A phenylalanine sits on a helix of this target, an XRE family transcriptional regulator from Thermoanaerobacter, amid greasy side chains and acidic ones. The binder that faces it is a nanobody, numbered sequentially along its chain rather than by an antibody scheme.

Target, possibly one domain of the protein: MDGFYSDLEAFGEELKNIRKSLGLSQSDVTEQVFISRDTLRKFENGKVIPKQETLDLLSHLYECKSIASSSHSQTRGTVPFI

Starting nanobody: QVQLVESGGGLVQPGGSLRLSCAASGITFRILFAGWYRQAPGKQRELVARSRSRRLTHYADSVKGRFTISRDNDKSTVYLQMNSLKPEDTAVYYCNIFFFATEDNSIRASWGQGTQVTVSS

The two are predicted to dock like this:
Amino acid sequence: MDGFYSDLEAFGEELKNIRKSLGLSQSDVTEQVFISRDTLRKFENGKVIPKQETLDLLSHLYECKSIASSSHSQTRGTVPFI
Amino acid sequence: QVQLVESGGGLVQPGGSLRLSCAASGITFRILFAGWYRQAPGKQRELVARSRSRRLTHYADSVKGRFTISRDNDKSTVYLQMNSLKPEDTAVYYCNIFFFATEDNSIRASWGQGTQVTVSS
């Protein structure tokens, strides 16, 4: 029954892992996406379901940062990732 | 809720190719994250590939350059193209998705039951 406790929490954790893998602080994200840090924390802890529009903005930001990170560092061996 | 059915597995010679499909059906939903995992007998399940968006993908080092994850959101299907297969790729492959369920505005996860891939000479 492990799935019952936290599909939303597991989603939130994956969202957090993406941010951390890109070396971004919560403030780095909220400066671009125009949500509060508390709101982002709630998303990443699985406390609040993001609206689809907010998910699209986060996805776009993380895609852009991933491209910049890839072109900047070809070694990329040190970023934790799940 | 959402049912995942993997297909495309089978027996193949080293150097061969297979394309796995994971068809999602059930309630109306939008795929958010998708991934493929594998488990060989006596081993722990390991991540193979994850699609976190159209452009944000991740691959295990052991499959990088040989496997490609993709998805078709209109068909609610996730794919894993596996090229240059090796005996070490032998495992049961599982599809996993996180999705937004439209009818109740929830985020949920689902796992498939697995499809066997066997690579032997």
């Amino acid at each position: 029954m492990d799935g019952f406790y936290s599909d939303l929490e597991a989603f939130g954790e994956e969202l957090k892992n993406i941010r951390k893998s890109l070396g971004l602080s919560q403030s780095d994200v909220t400066e671009q996406v125009f949500i509060s840090r508390d709101t982002l924390r709630k998303f990443e802890n699985g406390k609040v379901i993001p609206k689809q529009e907010t998910l699209d903005l986060l996805s776009h930001l993380y895609e852009c940062k991933s491209i910049a990170s890839s072109s900047h560092s070809q070694t990329r061996g040190t970023v934790p990732f799940i | 809720q959402v049912q995942l059915v993997e297909s495309g597995g089978g027996l193949v010679q080293p150097g061969g190719s297979l394309r796995l499909s994971c068809a999602a059906s059930g309630i109306t939903f939008r795929i958010l994250f998708a991934g493929w995992y594998r488990q060989a007998p006596g081993k722990q399940r390991e991540l193979v590939a994850r699609s976190r968006s159209r452009r944000l993908t991740h691959y295990a080092d052991s499959v990088k350059g040989r496997f490609t994850i993709s998805r078709d959101n209109d068909k609610s299907t996730v794919y894993l193209q596996m090229n240059s297969l090796k005996p070490e790729d032998t495992a049961v492959y599982y599809c996993n998705i996180f999705f937004f369920a439209t009818e109740d505005n929830s985020i949920r996860a689902s796992w498939g039951q697995g499809t066997q891939v066997t690579v032997s000479s």

Every structure and outcome here is a model's prediction, untested by experiment. That phenylalanine is the target's Phe11, and the binder's Leu32, Phe33, Phe98 and Ile107 start out gathered around it. Each step changes the incumbent, the best design so far. Changed residues are always the binder's, and the residues they touch are the target's.

## Step 1: Three arginines and a serine

Q: Arg55 lies against Glu63 and Ile67, while Arg54, Ser106 and Arg108 only graze Glu63, Ile49 and Asp7, respectively. What comes of arginine 54 to asparagine, arginine 55 to tyrosine, serine 106 to threonine and arginine 108 to tyrosine?

A: Computed binding goes far down, and no reliable pose emerges. Removing three positive charges near acidic residues may be the cost.

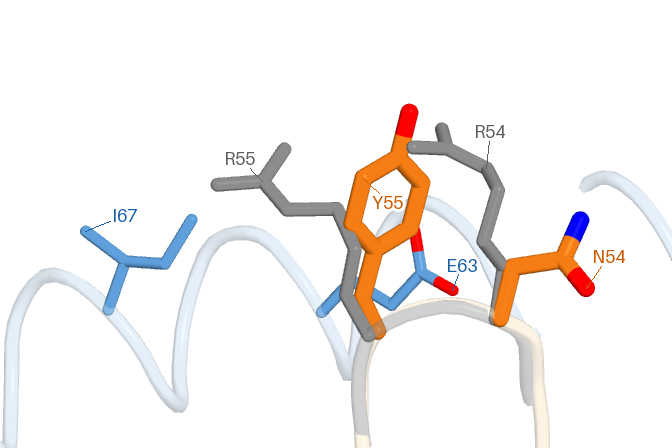
Arginine 55 to tyrosine and arginine 54 to asparagine, overlaid on the earlier pose near Glu63 and Ile67, with old side chains gray, new ones orange and target residues blue. Dashes in these pictures mark polar contacts in a single prediction; only those that persist from model to model count as bonds in the text.

## Step 2: Hydroxyl groups

Q: Phe33 packs against Phe11, Glu14 and Ile18, Arg50 forms a salt bridge with Glu14, and Phe98 covers Ala10 and Phe11. How do phenylalanine 33 to serine, arginine 50 to serine and phenylalanine 98 to tyrosine fare?

A: The variant is far less likely to bind, by the model, which cannot place it with confidence. It probably gives up both hydrophobic cover and a charge pair.

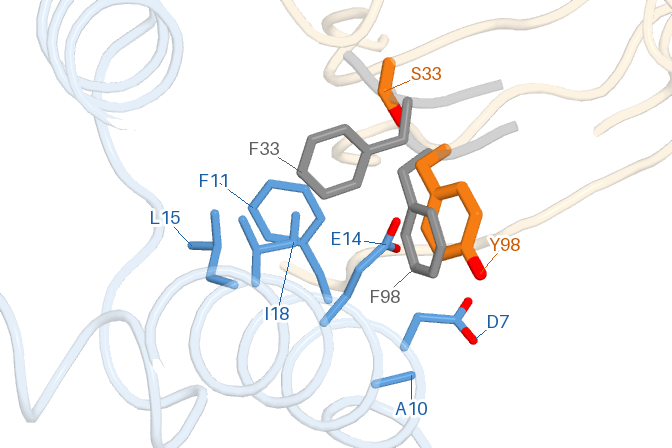
Phenylalanine 33 to serine and phenylalanine 98 to tyrosine, beside the target's Ala10, Phe11, Glu14 and Ile18.

## Step 3: Methionines

Q: Ile107 nestles against Leu8, Phe11 and Ile49, and Ser53 hydrogen-bonds to Glu63. What about isoleucine 107 to methionine and serine 53 to asparagine, with phenylalanine 33 to methionine and arginine 50 to histidine near Glu14?

A: Computed binding drops sharply, leaving the pose uncertain. Flexible methionines may fit Phe11 less snugly, but two polar contacts are altered too.

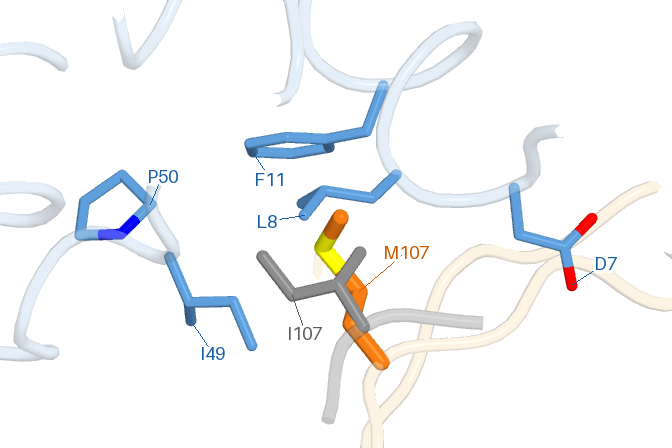
Isoleucine 107 to methionine, overlaid on the earlier pose by the target's Leu8, Phe11 and Ile49.

## Step 4: Histidines

Q: Arg50 pairs with Glu14, whereas Arg54 and Asn105 merely brush Glu63 and Ile49. What follows from arginine 50 to histidine, arginine 54 to leucine and asparagine 105 to histidine?

A: By the model, this design is much less likely to bind, and it has no dependable pose. Losing the salt bridge may contribute, though no change is isolated.

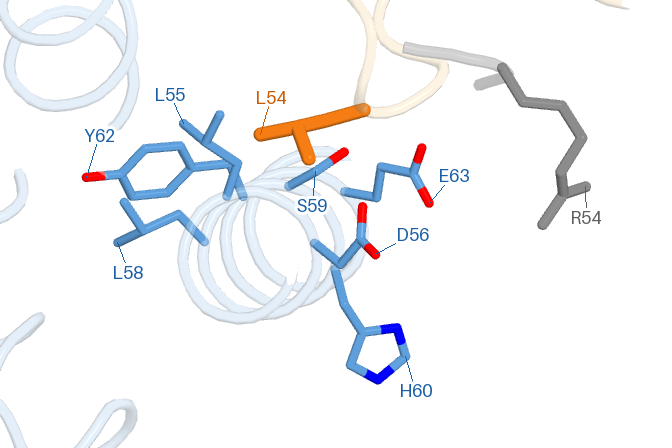
Arginine 54 to leucine, overlaid on the earlier pose near the target's Ser59, Tyr62 and Glu63.

## Step 5: Position 52

Q: Arg52, in CDR2, makes a salt bridge with Glu14, packs against Ile18 and Phe81, and hydrogen-bonds to the backbone of Ile82. What does arginine 52 to tyrosine do?

A: Computed binding goes up, and this becomes the incumbent. The pose shifts, Tyr52 keeps only the Ile18 contact, and the binder's Phe98 now reaches Glu14. A ring may suit Ile18 better than a charged chain, or the new seating may matter more.

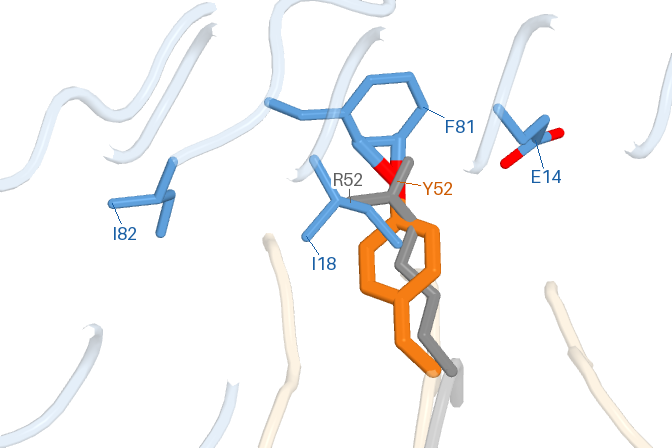
Arginine 52 to tyrosine, with the target's Glu14, Ile18, Phe81 and Ile82.

## Step 6: CDR2 and CDR3

Q: Tyr52 rests on Ile18, Ala109 touches Asp7 and bonds to it through the backbone, and Phe99 and Asp104 have no lasting contact. What happens with tyrosine 52 to leucine, phenylalanine 99 to tyrosine, aspartate 104 to valine and alanine 109 to serine?

A: Computed binding goes down. The pose moves, although Leu52 still meets Ile18 and Ser109 adds a hydrogen bond to Asp7. These contacts do not explain the decline.

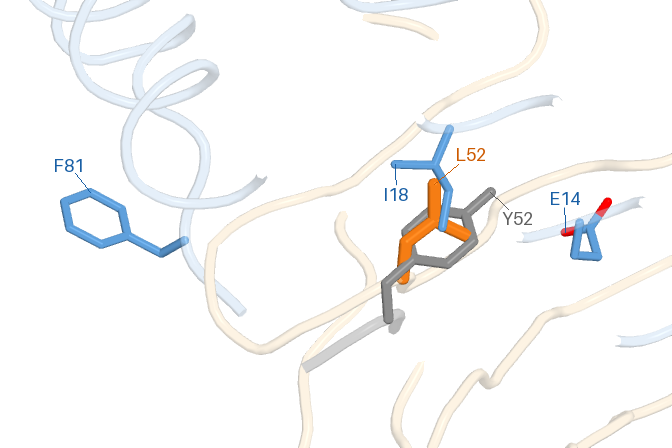
Tyrosine 52 to leucine, near the target's Glu14, Ile18 and Phe81.

## Step 7: Around Gln52

Q: Arg30 bonds to Gln52 and pairs with Asp56, Phe100 skims Ile49, Pro50 and Gln52, Ile107 lies on Phe11 and its neighbours, and Tyr59 makes no steady contact. How do arginine 30 to leucine, tyrosine 59 to aspartate, phenylalanine 100 to asparagine and isoleucine 107 to leucine turn out?

A: The model finds no convincing pose and rates the variant far less likely to bind. Leucine cannot replace Arg30's polar bonds, which is one plausible cause.

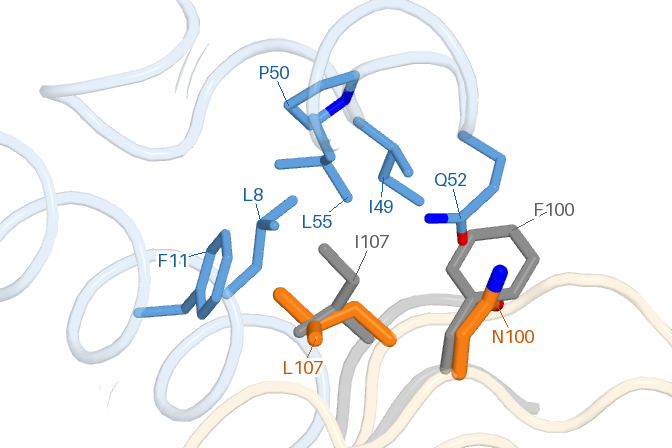
Isoleucine 107 to leucine and phenylalanine 100 to asparagine, overlaid on the earlier pose by the target's Leu8, Phe11, Ile49 and Gln52.

## Step 8: Position 50

Q: Arg50 still has its salt bridge to Glu14. What does arginine 50 to histidine do alone?

A: It makes the nanobody less likely to bind, by the model. His50, shorter and mostly uncharged, hardly reaches Glu14, so the bridge seems useful in this incumbent.

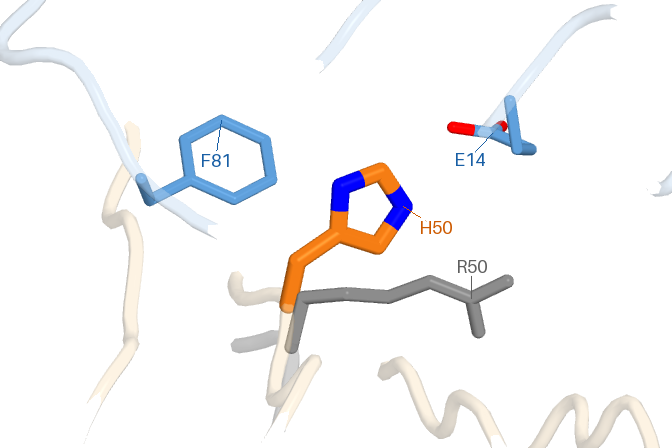
Arginine 50 to histidine, with the target's Glu14 and Phe81.

## Step 9: Position 32

Q: Leu32, in CDR1, sits against Phe11 and Leu55. Does leucine 32 to methionine matter?

A: Computed binding is about level, and the incumbent stays. Met32 keeps both contacts, so either greasy chain appears to serve. Elsewhere, the binder's Tyr52 gains packing with Glu14 and Phe100 with Ile49, while Phe98 loses it with Glu14 and Ala109 with Asp7.

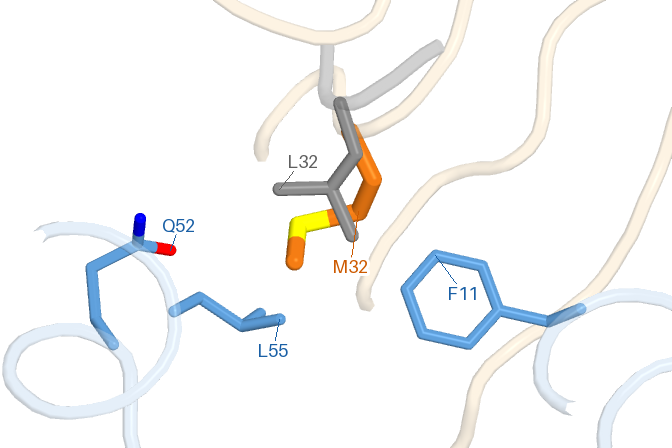
Leucine 32 to methionine, among the target's Phe11, Gln52 and Leu55.

## Step 10: All three loops

Q: Phe33 spans Phe11, Glu14 and Ile18, Ser53 bonds to Glu63, Ser106 grazes Ile49, and Tyr59 stands clear. What results from phenylalanine 33 to leucine, serine 53 to asparagine, tyrosine 59 to phenylalanine and serine 106 to alanine?

A: Down goes computed binding. In a shifted pose, Leu33 keeps Phe11 and Glu14 but misses Ile18, and Asn53 only brushes Ser59 and Glu63. The lost hydrogen bond may be part of the reason.

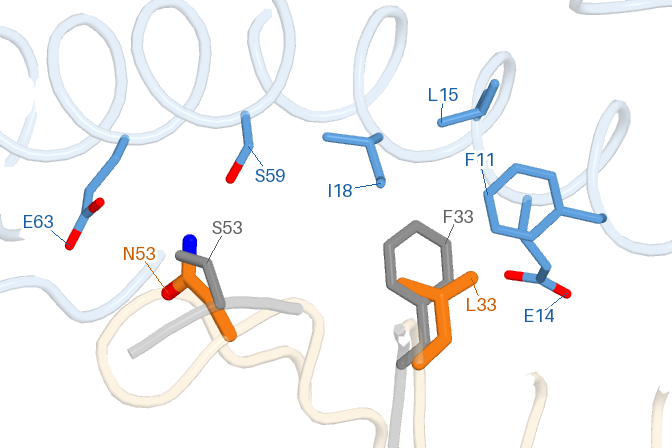
Phenylalanine 33 to leucine and serine 53 to asparagine, with the target's Phe11, Glu14, Ile18 and Glu63.

## Step 11: Rings and polar groups

Q: Phe98 and Ile107 flank Phe11, Arg30 holds Gln52 and Asp56, and Ser53 holds Glu63. What about arginine 30 to threonine, serine 53 to asparagine, phenylalanine 98 to tyrosine and isoleucine 107 to phenylalanine?

A: Computed binding falls steeply, with no trustworthy pose. Larger side chains may crowd Phe11 just as two polar anchors are disturbed.

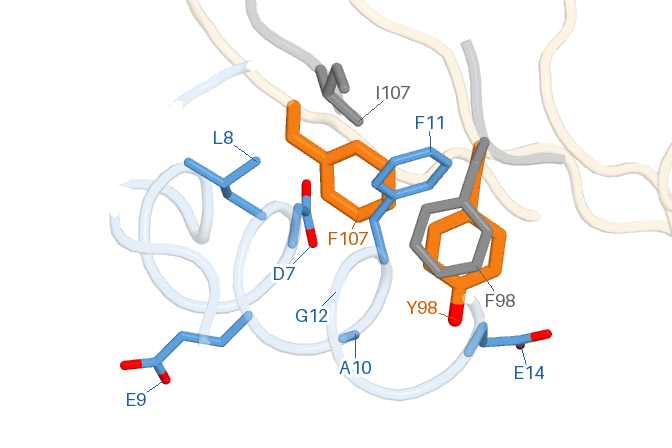
Isoleucine 107 to phenylalanine and phenylalanine 98 to tyrosine, overlaid on the earlier pose by the target's Leu8, Ala10 and Phe11.

## Step 12: Long side chains

Q: Leu32 and Phe98 both touch Phe11, Tyr52 touches Ile18, and Arg108 skims Asp7. How do leucine 32 to arginine, tyrosine 52 to methionine, phenylalanine 98 to leucine and arginine 108 to lysine fare?

A: This variant is far less likely to bind, by the model, and its position is unresolved. Burying a charge against Phe11 and Leu55 is probably costly, though two rings also disappear.

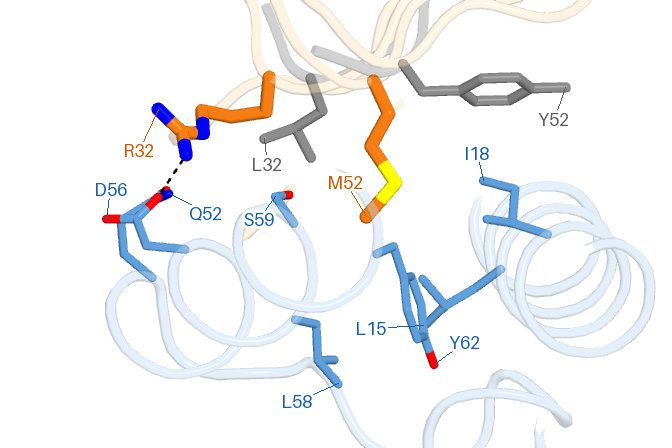
Tyrosine 52 to methionine and leucine 32 to arginine, near the target's Ile18, Gln52 and Asp56.

## Step 13: Two phenylalanines and an aspartate

Q: Phe33 lies across Phe11, Glu14 and Ile18, Phe100 only grazes Ile49, Pro50 and Gln52, and Asp104 has no steady partner. What comes of phenylalanine 33 to isoleucine, phenylalanine 100 to arginine and aspartate 104 to valine?

A: The design is more likely to bind, by the model, and all three changes carry forward. Arg100 hydrogen-bonds to Gln52 and the backbone of Pro50. Ile33 keeps Phe11 and Glu14, Val104 stays clear, and the binder's Tyr52 now packs against Glu14. Arginine plausibly suits this polar edge better than a ring, but its share is not isolated.

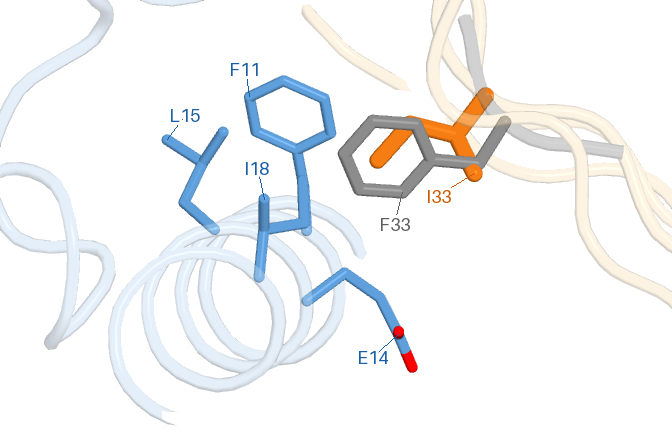
Phenylalanine 33 to isoleucine, beside the target's Phe11, Glu14, Leu15 and Ile18.

## Step 14: Position 98

Q: Phe98, in CDR3, covers Ala10, Phe11 and Glu14. What does phenylalanine 98 to glycine do?

A: Computed binding plunges, and the model settles on no pose. Removing the ring probably leaves a hole in the middle of the interface and may loosen the loop.

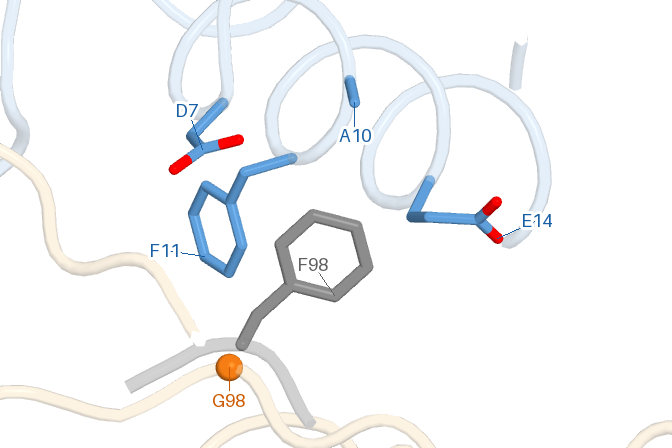
Phenylalanine 98 to glycine, overlaid on the earlier pose by the target's Asp7, Ala10, Phe11 and Glu14.

## Step 15: Charges and a valine

Q: Arg50 pairs with Glu14, Arg54 brushes Glu63, Ala101 has no lasting contact, and Ala109 rests on Asp7. What follows from arginine 50 to histidine, arginine 54 to glutamate, alanine 101 to aspartate and alanine 109 to valine?

A: Computed binding goes up, giving a new incumbent with all four changes. Val109 keeps the backbone bond and packing with Asp7, His50 and Glu54 barely reach the target, and Asp101 stays clear. The binder's Tyr52 loses its contacts with Glu14. Nothing here explains the gain, but His50, unfavorable alone in step 8, is tolerated in this company.

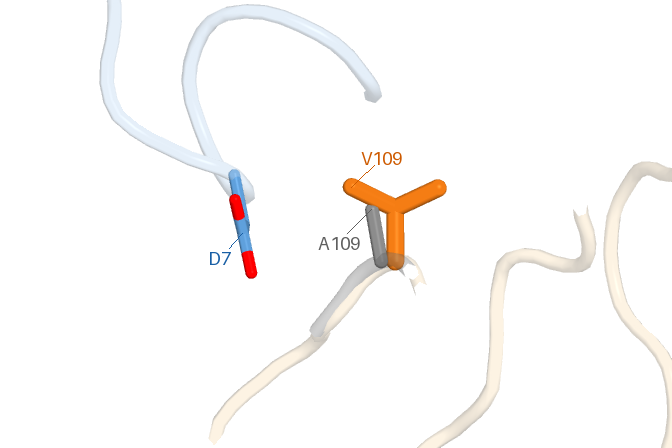
Alanine 109 to valine, next to the target's Asp7.

## Step 16: Larger side chains

Q: Ile33 and Phe98 share Phe11 and Glu14, Tyr52 meets Ile18, and Val109 meets Asp7. What happens with isoleucine 33 to tyrosine, tyrosine 52 to arginine, phenylalanine 98 to tryptophan and valine 109 to leucine?

A: By the model, the result is much less likely to bind and lacks a credible pose. The bigger rings may overfill the space around Phe11, and step 5's change is also undone.

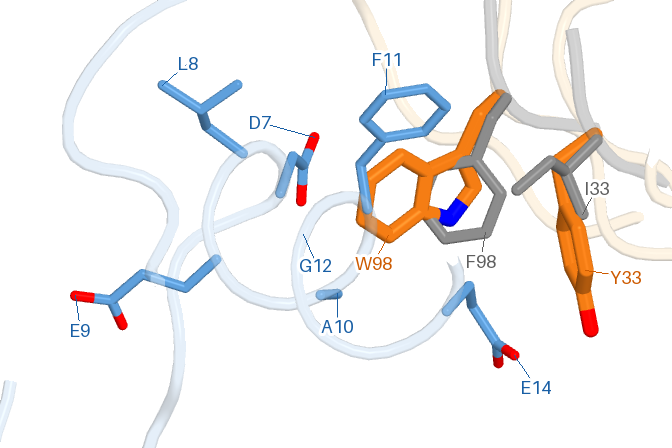
Phenylalanine 98 to tryptophan and isoleucine 33 to tyrosine, overlaid on the earlier pose by the target's Ala10, Phe11 and Glu14.

## What the target wants

The overall best comes from step 15 and includes the changes of steps 5 and 13. By the model, it is far more likely to bind than the starting nanobody, and its interface is confidently predicted.

Final nanobody: QVQLVESGGGLVQPGGSLRLSCAASGITFRILIAGWYRQAPGKQRELVAHSYSERLTHYADSVKGRFTISRDNDKSTVYLQMNSLKPEDTAVYYCNIFFRDTEVNSIRVSWGQGTQVTVSS

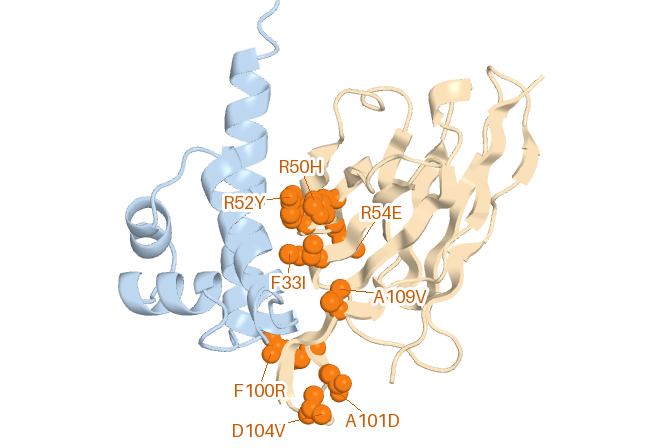
The final complex, with the target pale blue, the binder pale orange and side chains that differ from the start as orange spheres.

The predictions favor a close hydrophobic fit around the target's Phe11, made by the binder's Phe98, Ile107, Ile33 and either leucine or methionine at 32. At binder position 52, they prefer tyrosine to arginine against the target's Ile18.

Around that core, they favor polar partners: Arg30 for the target's Asp56, Arg100 for its Gln52 and Pro50 backbone, and Ser53 with Arg55 for its Glu63. The target's Asp7 takes a salt bridge from Arg108 and a backbone bond from Val109, and its Tyr62 meets the binder's Leu56. A salt bridge to the target's Glu14 helps in one setting but is absent from the best design.

The clearest thing to avoid is stripping away the ring of the binder's Phe98. The predictions also lean against putting charge, hydroxyl groups or extra bulk beside the target's Phe11, and against replacing the binder's Arg30 or Ser53, though those warnings rest on changes made in groups.